The target is a DUF4325 domain-containing protein from Bacteroidota, with this sequence: MSVINITDITHSKRAISAADGEVLFDKIKSHIDKKEKVVLDFSGIELTITAFLNSSIGKLYSLYSSDEIKEHLDIKNLPNEEISLLKLVIDRAKQRFTKEYPSDLDSIDIVNED

The starting binder is a nanobody, numbered sequentially along its chain: QVQLQESGGGLVQAGGSLRLSCVASGRTVSELINVWFRQAPGKERKFVAAIQGERTSYAESVKGRFTISRDNAKNTVHLQMNSLKPEDTAVYYCHSSGFFDSPDYWGKGTQVTVSS

Computed backbone of the complex, before any changes:
């Protein structure tokens, strides 16, 4: 199990660029391809926006099933307000790539409370 | 190319209401994730509310007081802000994002000032 500190990618308290999101996407992809669990640690991030979340996490749904992502990807220390934004990003990605719909409005595939 | 223009900011007393508008050009707002952020003086921008399709999401600090909505005919996103508090004082930014291969767009911001 590997941990990715988001601040190591962004070099900032802000996770706002699609380019940084793509760097994170490539690292996550490398772990999933090896069947390795990876944890994204948002400690030190004070702002994230859809550009970053789409390019890093939303994009995963173009390559992997929801089950594969859930099995290999966990997220820690994302502020509650940003969890709401991530839910929208994931729901949109699922609708676009997998034709899946949330069974419940509050369901999240990969966000962990711990 | 998307252009976003906010309006509706101003000075209001605590307990009052304002309605912000964000008019988009270049792309249809129903195709985007539309988000309101706000930035108080000396602080980082913070998420306020988002709308995608029929789904909405709100920051806990504004739930029950703010309502985000979309008018597809006018290609406009609104933020109805009720029961305003001095803590709501900030520049409010409209933001739009498409899917992962689309650029994101920001408006110039509109000032909201809530006096006690």
């Amino acid at each position: 199990m590997s941990v990715i500190n988001i601040t190591d990618i962004t070099h900032s308290k802000r996770a706002i660029s699609a380019a940084d999101g793509e760097v994170l996407f490539d690292k996550i992809k490398s772990h999933i391809d090896k069947k390795e669990k990876v944890v994204l640690d948002f400690s030190g991030i004070e702002l994230t926006i859809t550009a970053f979340l789409n390019s890093s996490i939303g994009k995963l749904y173009s390559l992997y099933s929801s089950d594969e992502i859930k099995e290999h990807l966990d997220i820690k220390n994302l502020p509650n307000e940003e969890i709401s934004l991530l839910k929208l990003v994931i729901d949109r990605a699922k609708q676009r790539f997998t034709k899946e719909y949330p069974s419940d409005l509050d369901s999240i595939d990969i966000v962990n409370e711990d | 190319q998307v252009q976003l223009q906010e309006s509706g900011g101003g000075l209001v007393q605590a307990g009052g209401s304002l309605r912000l508008s964000c008019v988009a050009s270049g792309r249809t707002v129903s195709e985007l994730i539309n988000v309101w952020f706000r930035q108080a003086p000396g602080k980082e921008r913070k998420f306020v509310a988002a709308i995608q399709g029929e789904r909405t999401s709100y920051a806990e600090s504004v739930k029950g007081r703010f309502t985000i909505s979309r008018d597809n005919a006018k290609n406009t996103v609104h933020l109805q802000m009720n029961s305003l508090k001095p803590e709501d004082t900030a520049v409010y930014y409209c933001h739009s994002s498409g899917f992962f291969d689309s650029p994101d767009y920001w408006g110039k911001g509109t000032q909201v000032t809530v006096s006690s």

The structures here are computed rather than measured, so every effect on binding is a prediction.

Introduce S57T, in the binder's CDR2, and what you get is no real shift in predicted binding. Serine rests against the target's S84 and L88. Threonine keeps both contacts and adds a hydrogen bond to S84, but to no clear benefit, so the starting design remains the running best.

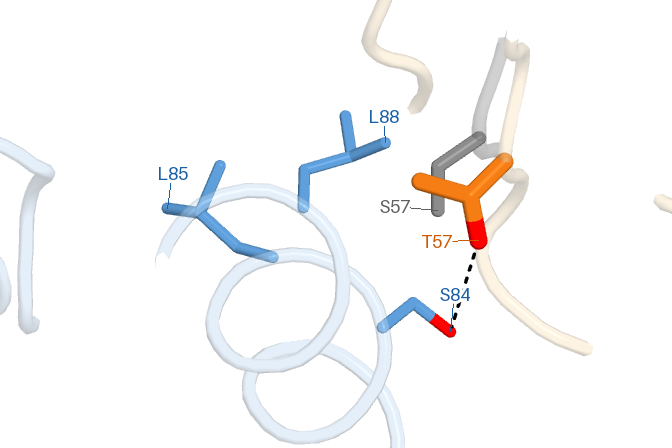
S57T beside the target's S84, L85 and L88, with the old side chain gray, the new one orange and target residues blue. In every panel, a dashed line is a polar contact in that particular model; the description keeps to bonds found in a majority of the models.

As far as predicted binding goes, V35P+F100Y is neutral. In CDR1, position 35 only grazes the target's T50 and L85, whether as valine or proline. In CDR3, tyrosine keeps phenylalanine's contacts with the target's N54, K59 and F97 and adds S55. Little changes at the interface, and neither edit is kept.

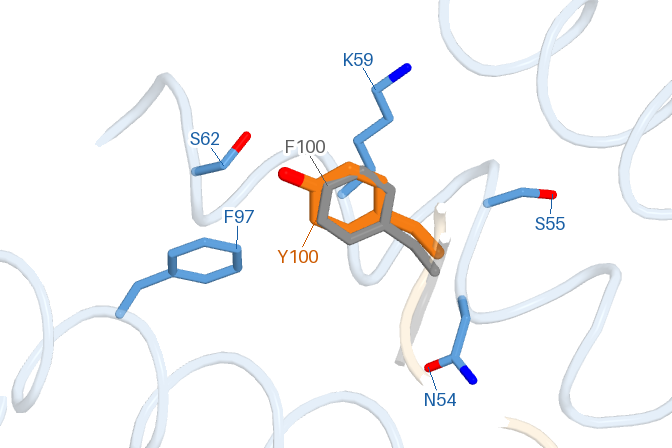
F100Y among the target's N54, S55, K59 and F97.

Under I33N+R55F, predicted affinity goes down sharply. In the running best, I33 of CDR1 lies against the target's T50, and R55 of CDR2 forms a salt bridge with the target's D91. The mutant cannot be placed reliably on the target. Losing a hydrophobic contact, a charge pair or both could be responsible.

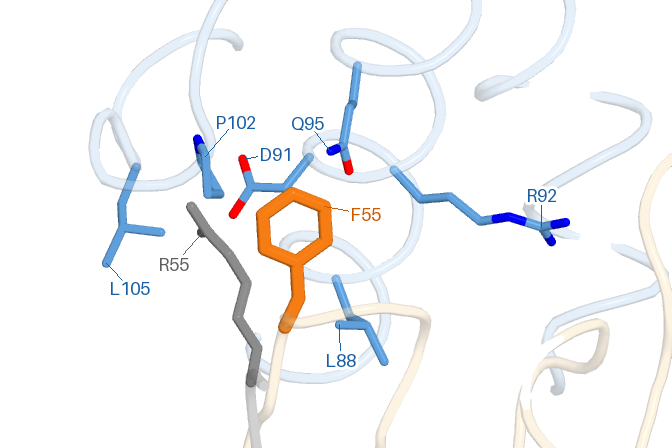
R55F with the target's L88, D91, R92 and Q95.

On the matter of R55K+F99Y, modelled binding is essentially unaffected. Lysine preserves the salt bridge to the target's D91 and also touches P102. In CDR3, tyrosine lies against the target's R92, R96 and F97 as phenylalanine does, and adds A93. Both edits conserve the existing chemistry, and the running best stands.

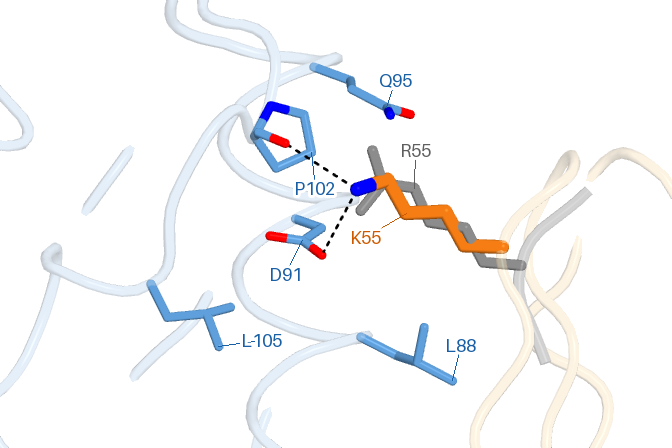
R55K near the target's D91, Q95 and P102.

With R55I, predicted binding comes out weaker than for the running best. Isoleucine cannot replace arginine's salt bridge to the target's D91, and the mutant has no dependable bound model. Because this edit comes alone, we can infer that position 55 prefers a long, positively charged side chain to a hydrophobic one.

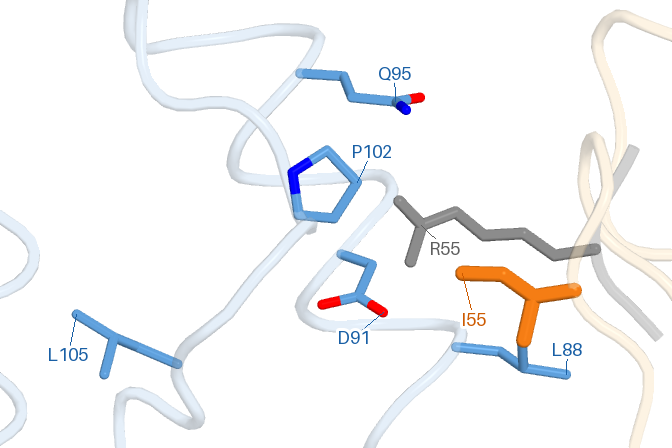
R55I with the target's L88, D91 and Q95.

Introduce I33V+F99L and you get a steep decline in predicted binding. Valine shortens the side chain that meets the target's T50, while leucine removes the ring lying against its R92, R96 and F97. Poorer packing is a plausible cause, but we have no trustworthy pose to inspect and cannot separate the two edits.

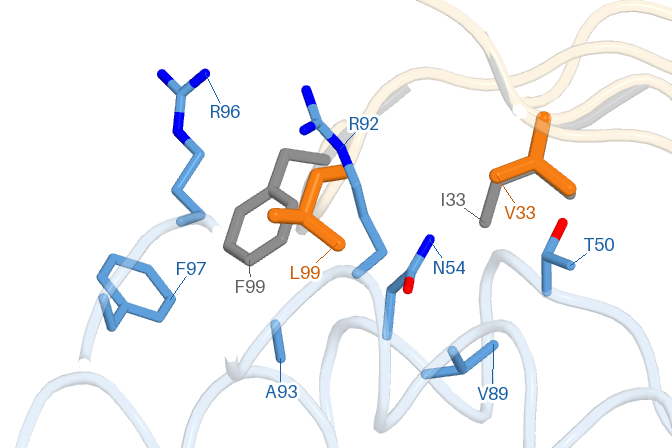
I33V+F99L laid onto the earlier design's pose, with the target's T50, R92, R96 and F97.

Under Q52D, predicted affinity goes up. The glutamine in CDR2 simply leans on the target's R92. Aspartate, shorter and negatively charged, forms a salt bridge with that arginine and also touches the target's L88. Nearby, the binder's I33 reaches L88 too, and its S57 gains a hydrogen bond to the target's S84. These gains seem to outweigh a close approach of like charges between the binder's D101 and the target's E22. We carry Q52D forward in the new running best.

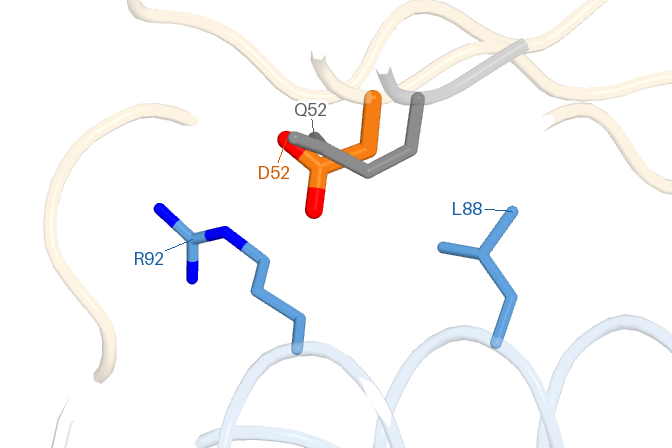
Q52D beside the target's L88 and R92.

As for S57T on this new background, computed binding is about the same. Serine now already hydrogen-bonds to the target's S84, through both that residue's side chain and its backbone. Threonine keeps the side-chain bond and the packing against the target's S84 and L88, but drops the backbone bond. Serine stays.

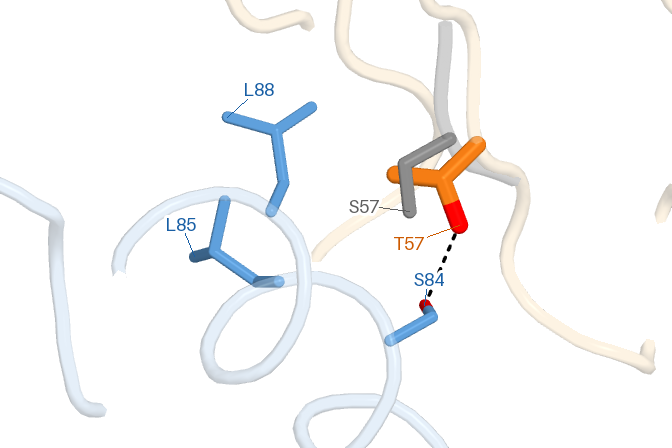
S57T with the target's S84, L85 and L88.

With H95N+S97R, predicted binding comes out far weaker than for the running best. Of these CDR3 residues, H95 sits against the target's I49, while S97 now only brushes its T50, A51 and N54. In the mutant, asparagine makes no lasting contact, arginine reaches the target's A18, and the binder docks differently. The pair appears to fit the original site poorly.

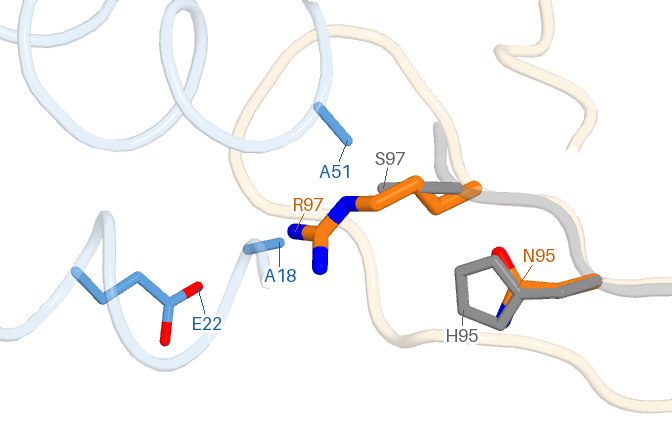
H95N+S97R with the old binder laid onto the new pose, near the target's A18, E22 and A51.

Introduce S97L+F100H and what you get is a large decline in expected binding. Leucine puts a branched hydrophobic group where serine skims the target's T50, A51 and N54. Histidine replaces the ring that meets the target's N54, K59 and F97. No convincing pose emerges, so the contacts cannot tell us which edit does the damage.

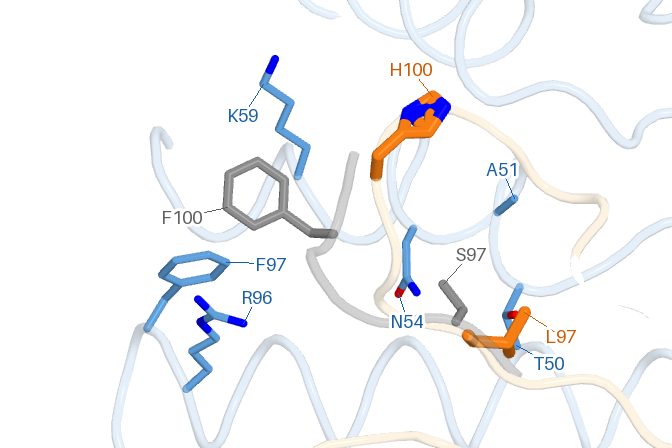
S97L+F100H laid onto the earlier design's pose, with the target's T50, N54, K59 and F97.

As far as predicted binding goes, D52E is highly detrimental. Glutamate has aspartate's charge and just one more methylene. It still touches the target's R92, but the salt bridge is gone, and neither it nor the binder's I33 reaches the target's L88. Side-chain length evidently matters here, and a negative charge alone does not seem to be enough.

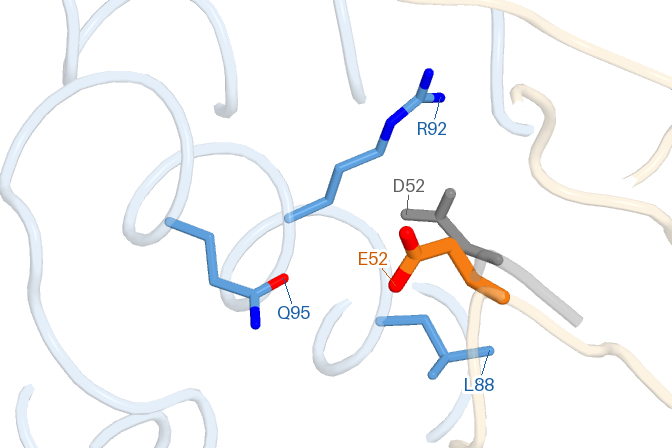
D52E beside the target's L88, R92 and Q95.

Under D52T, modelled affinity falls a long way. Threonine still nestles against the target's L88 and R92, but makes neither a salt bridge nor a hydrogen bond to the arginine. The binder's I33 also loses touch with L88. This suggests that packing cannot stand in for a well-placed polar interaction, and we keep D52.

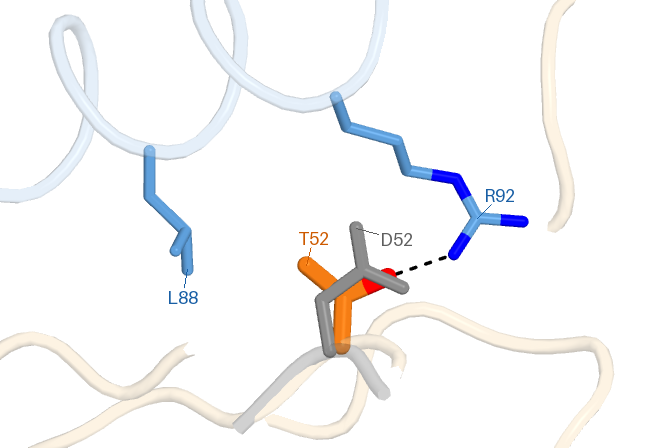
D52T next to the target's L88 and R92.

On the matter of H95Y+S97M, predicted binding is largely unaffected. Tyrosine keeps histidine's contact with the target's I49, adds T50 and hydrogen-bonds to the backbone of A51. Methionine settles against the target's T50, A51 and N54, which serine scarcely reaches. Elsewhere, the binder's F47 and R55 lose contact with the target's E81 and P102 respectively, perhaps cancelling the gains. Larger side chains can fit here, though neither is kept.

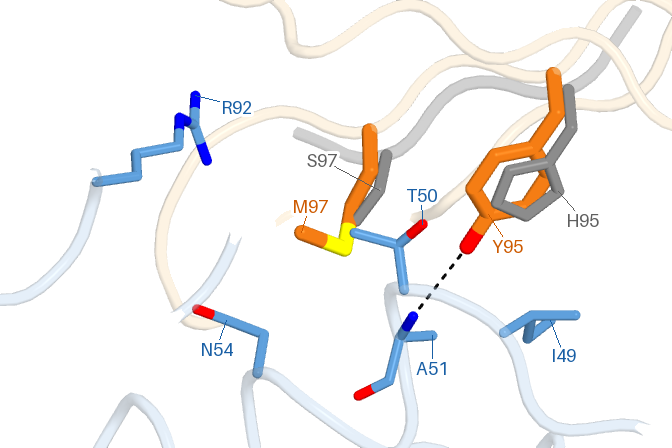
H95Y+S97M with the target's I49, T50, A51 and N54.

With S97Q+F99W, predicted binding comes out stronger than for the running best. Glutamine spans the gap that serine leaves, hydrogen-bonding to the target's T50, N54 and the backbone of A51. The binder's F99 has no stable contact in the Q52D design, whereas tryptophan lies against the target's R92 and R96, and a broad aromatic ring is a good partner for arginine. Either edit or both may supply the gain, and both join Q52D in the running best.

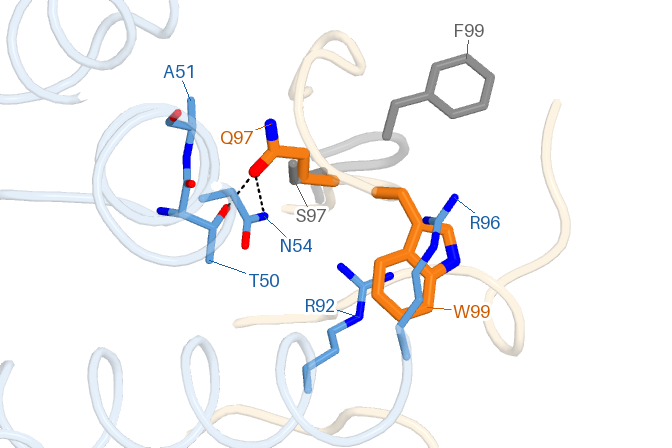
S97Q+F99W among the target's T50, A51, N54, R92 and R96.

Introduce D52Y+F100A and you get a severe decline in computed binding. Tyrosine touches the target's L88 and R92 but gives up aspartate's salt bridge. Alanine only grazes the target's N54, where phenylalanine covers N54, K59 and F97. Each edit removes an interaction, so both may contribute.

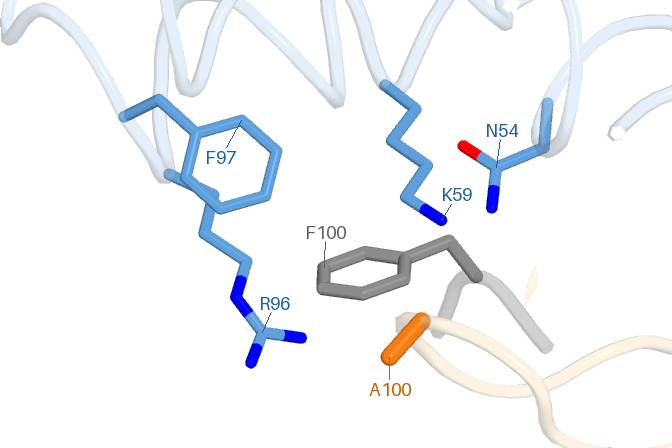
F100A with the target's N54, K59, R96 and F97.

As far as binding the target goes, G98E+F100E is predicted to be beneficial. Position 98 in CDR3 keeps its backbone hydrogen bond to the target's R92. At position 100, glutamate gives up the target's F97, retains N54 and K59, adds S55 and forms a salt bridge with R96. Meanwhile, the binder's R55 trades its salt bridge with the target's D91 for a hydrogen bond to Q95. Added negative charge plausibly suits this basic patch, although we cannot credit either edit alone. Both enter the running best.

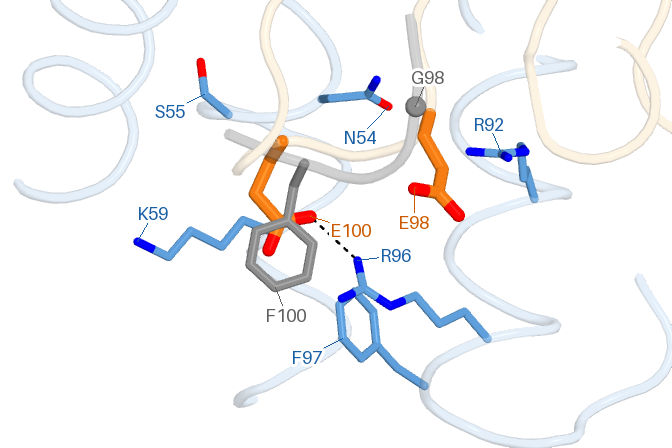
G98E+F100E among the target's N54, S55, K59, R92 and R96.

Under D52S+A59S, predicted affinity holds steady. Serine at 52 replaces the salt bridge to the target's R92 with a hydrogen bond, while serine at 59, also in CDR2, touches the target's E81 just as alanine does. So position 52 may manage without a charge, provided a short side chain still bonds to the arginine. The running best is unchanged.

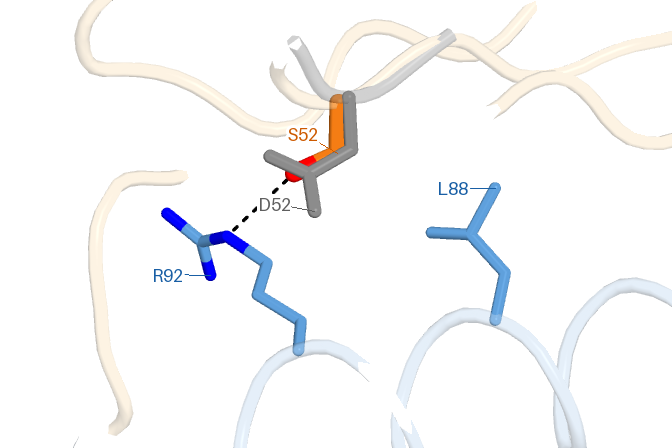
D52S beside the target's L88 and R92.

On the matter of D52E+D104H, modelled binding suffers badly. Glutamate does form the salt bridge to the target's R92 this time, but loses L88. In CDR3, D104 rests on the target's A51, whereas histidine only skims I16, I49 and A51. The pose shifts, and the binder's E31 and E98 lose their backbone hydrogen bonds to R92. Either edit could be involved, though the earlier result for D52E alone makes it a suspect. Neither is kept.

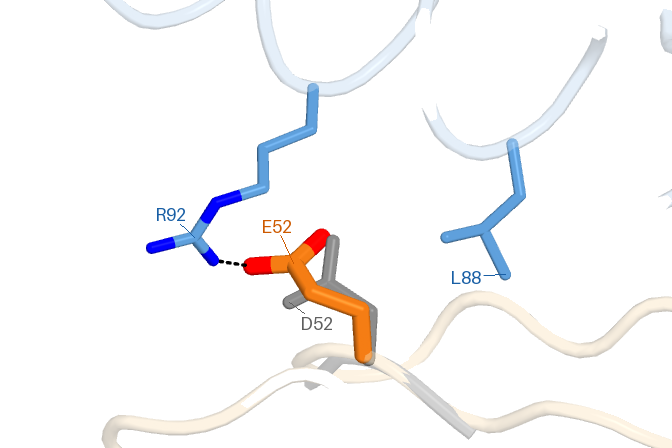
D52E with the target's L88 and R92.

The best design overall is therefore Q52D+S97Q+G98E+F99W+E100 in its edited positions, the glutamate at 100 coming from F100E. It is predicted to bind far better than the start, with a confidently modelled interface, and this is its sequence: QVQLQESGGGLVQAGGSLRLSCVASGRTVSELINVWFRQAPGKERKFVAAIDGERTSYAESVKGRFTISRDNAKNTVHLQMNSLKPEDTAVYYCHSQEWEDSPDYWGKGTQVTVSS

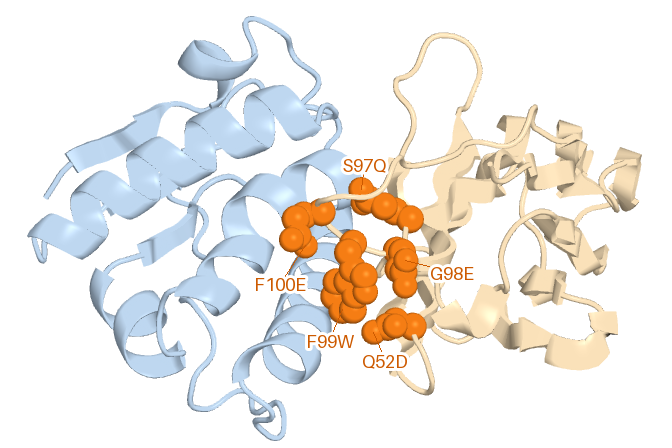
The whole final complex, with the target pale blue, the binder pale orange and the side chains that differ from the start as orange spheres.

So what does this target want from a binder? The predictions favor close attention to its two helical arginines, R92 and R96. At binder position 52, that means a short side chain that bonds to R92: aspartate gives the one gain traced to a single edit, and serine appears tolerable. In CDR3, they favor glutamine at 97 to hydrogen-bond with the target's T50, A51 and N54, tryptophan at 99 against both arginines, and glutamates at 98 and 100, the latter pairing with R96. Remember that those CDR3 preferences come from paired edits.

Around this core, the models favor keeping the binder's I33 against the target's T50, and a long basic residue at 55 near the target's D91 and Q95. The binder's F37, H95 and W106 cover the target's I49, its F47 meets the target's L85, and its E44 pairs with the target's R14, although no edit tests those framework residues.

The predictions argue against glutamate or threonine at 52 and isoleucine at 55. On the less direct evidence of paired edits, they also discourage shrinking or polarizing I33, tyrosine at 52, phenylalanine at 55, arginine or leucine at 97, and cutting position 100 back to alanine. Above all, they favor complementary polar groups on side chains of just the length needed to meet their partners.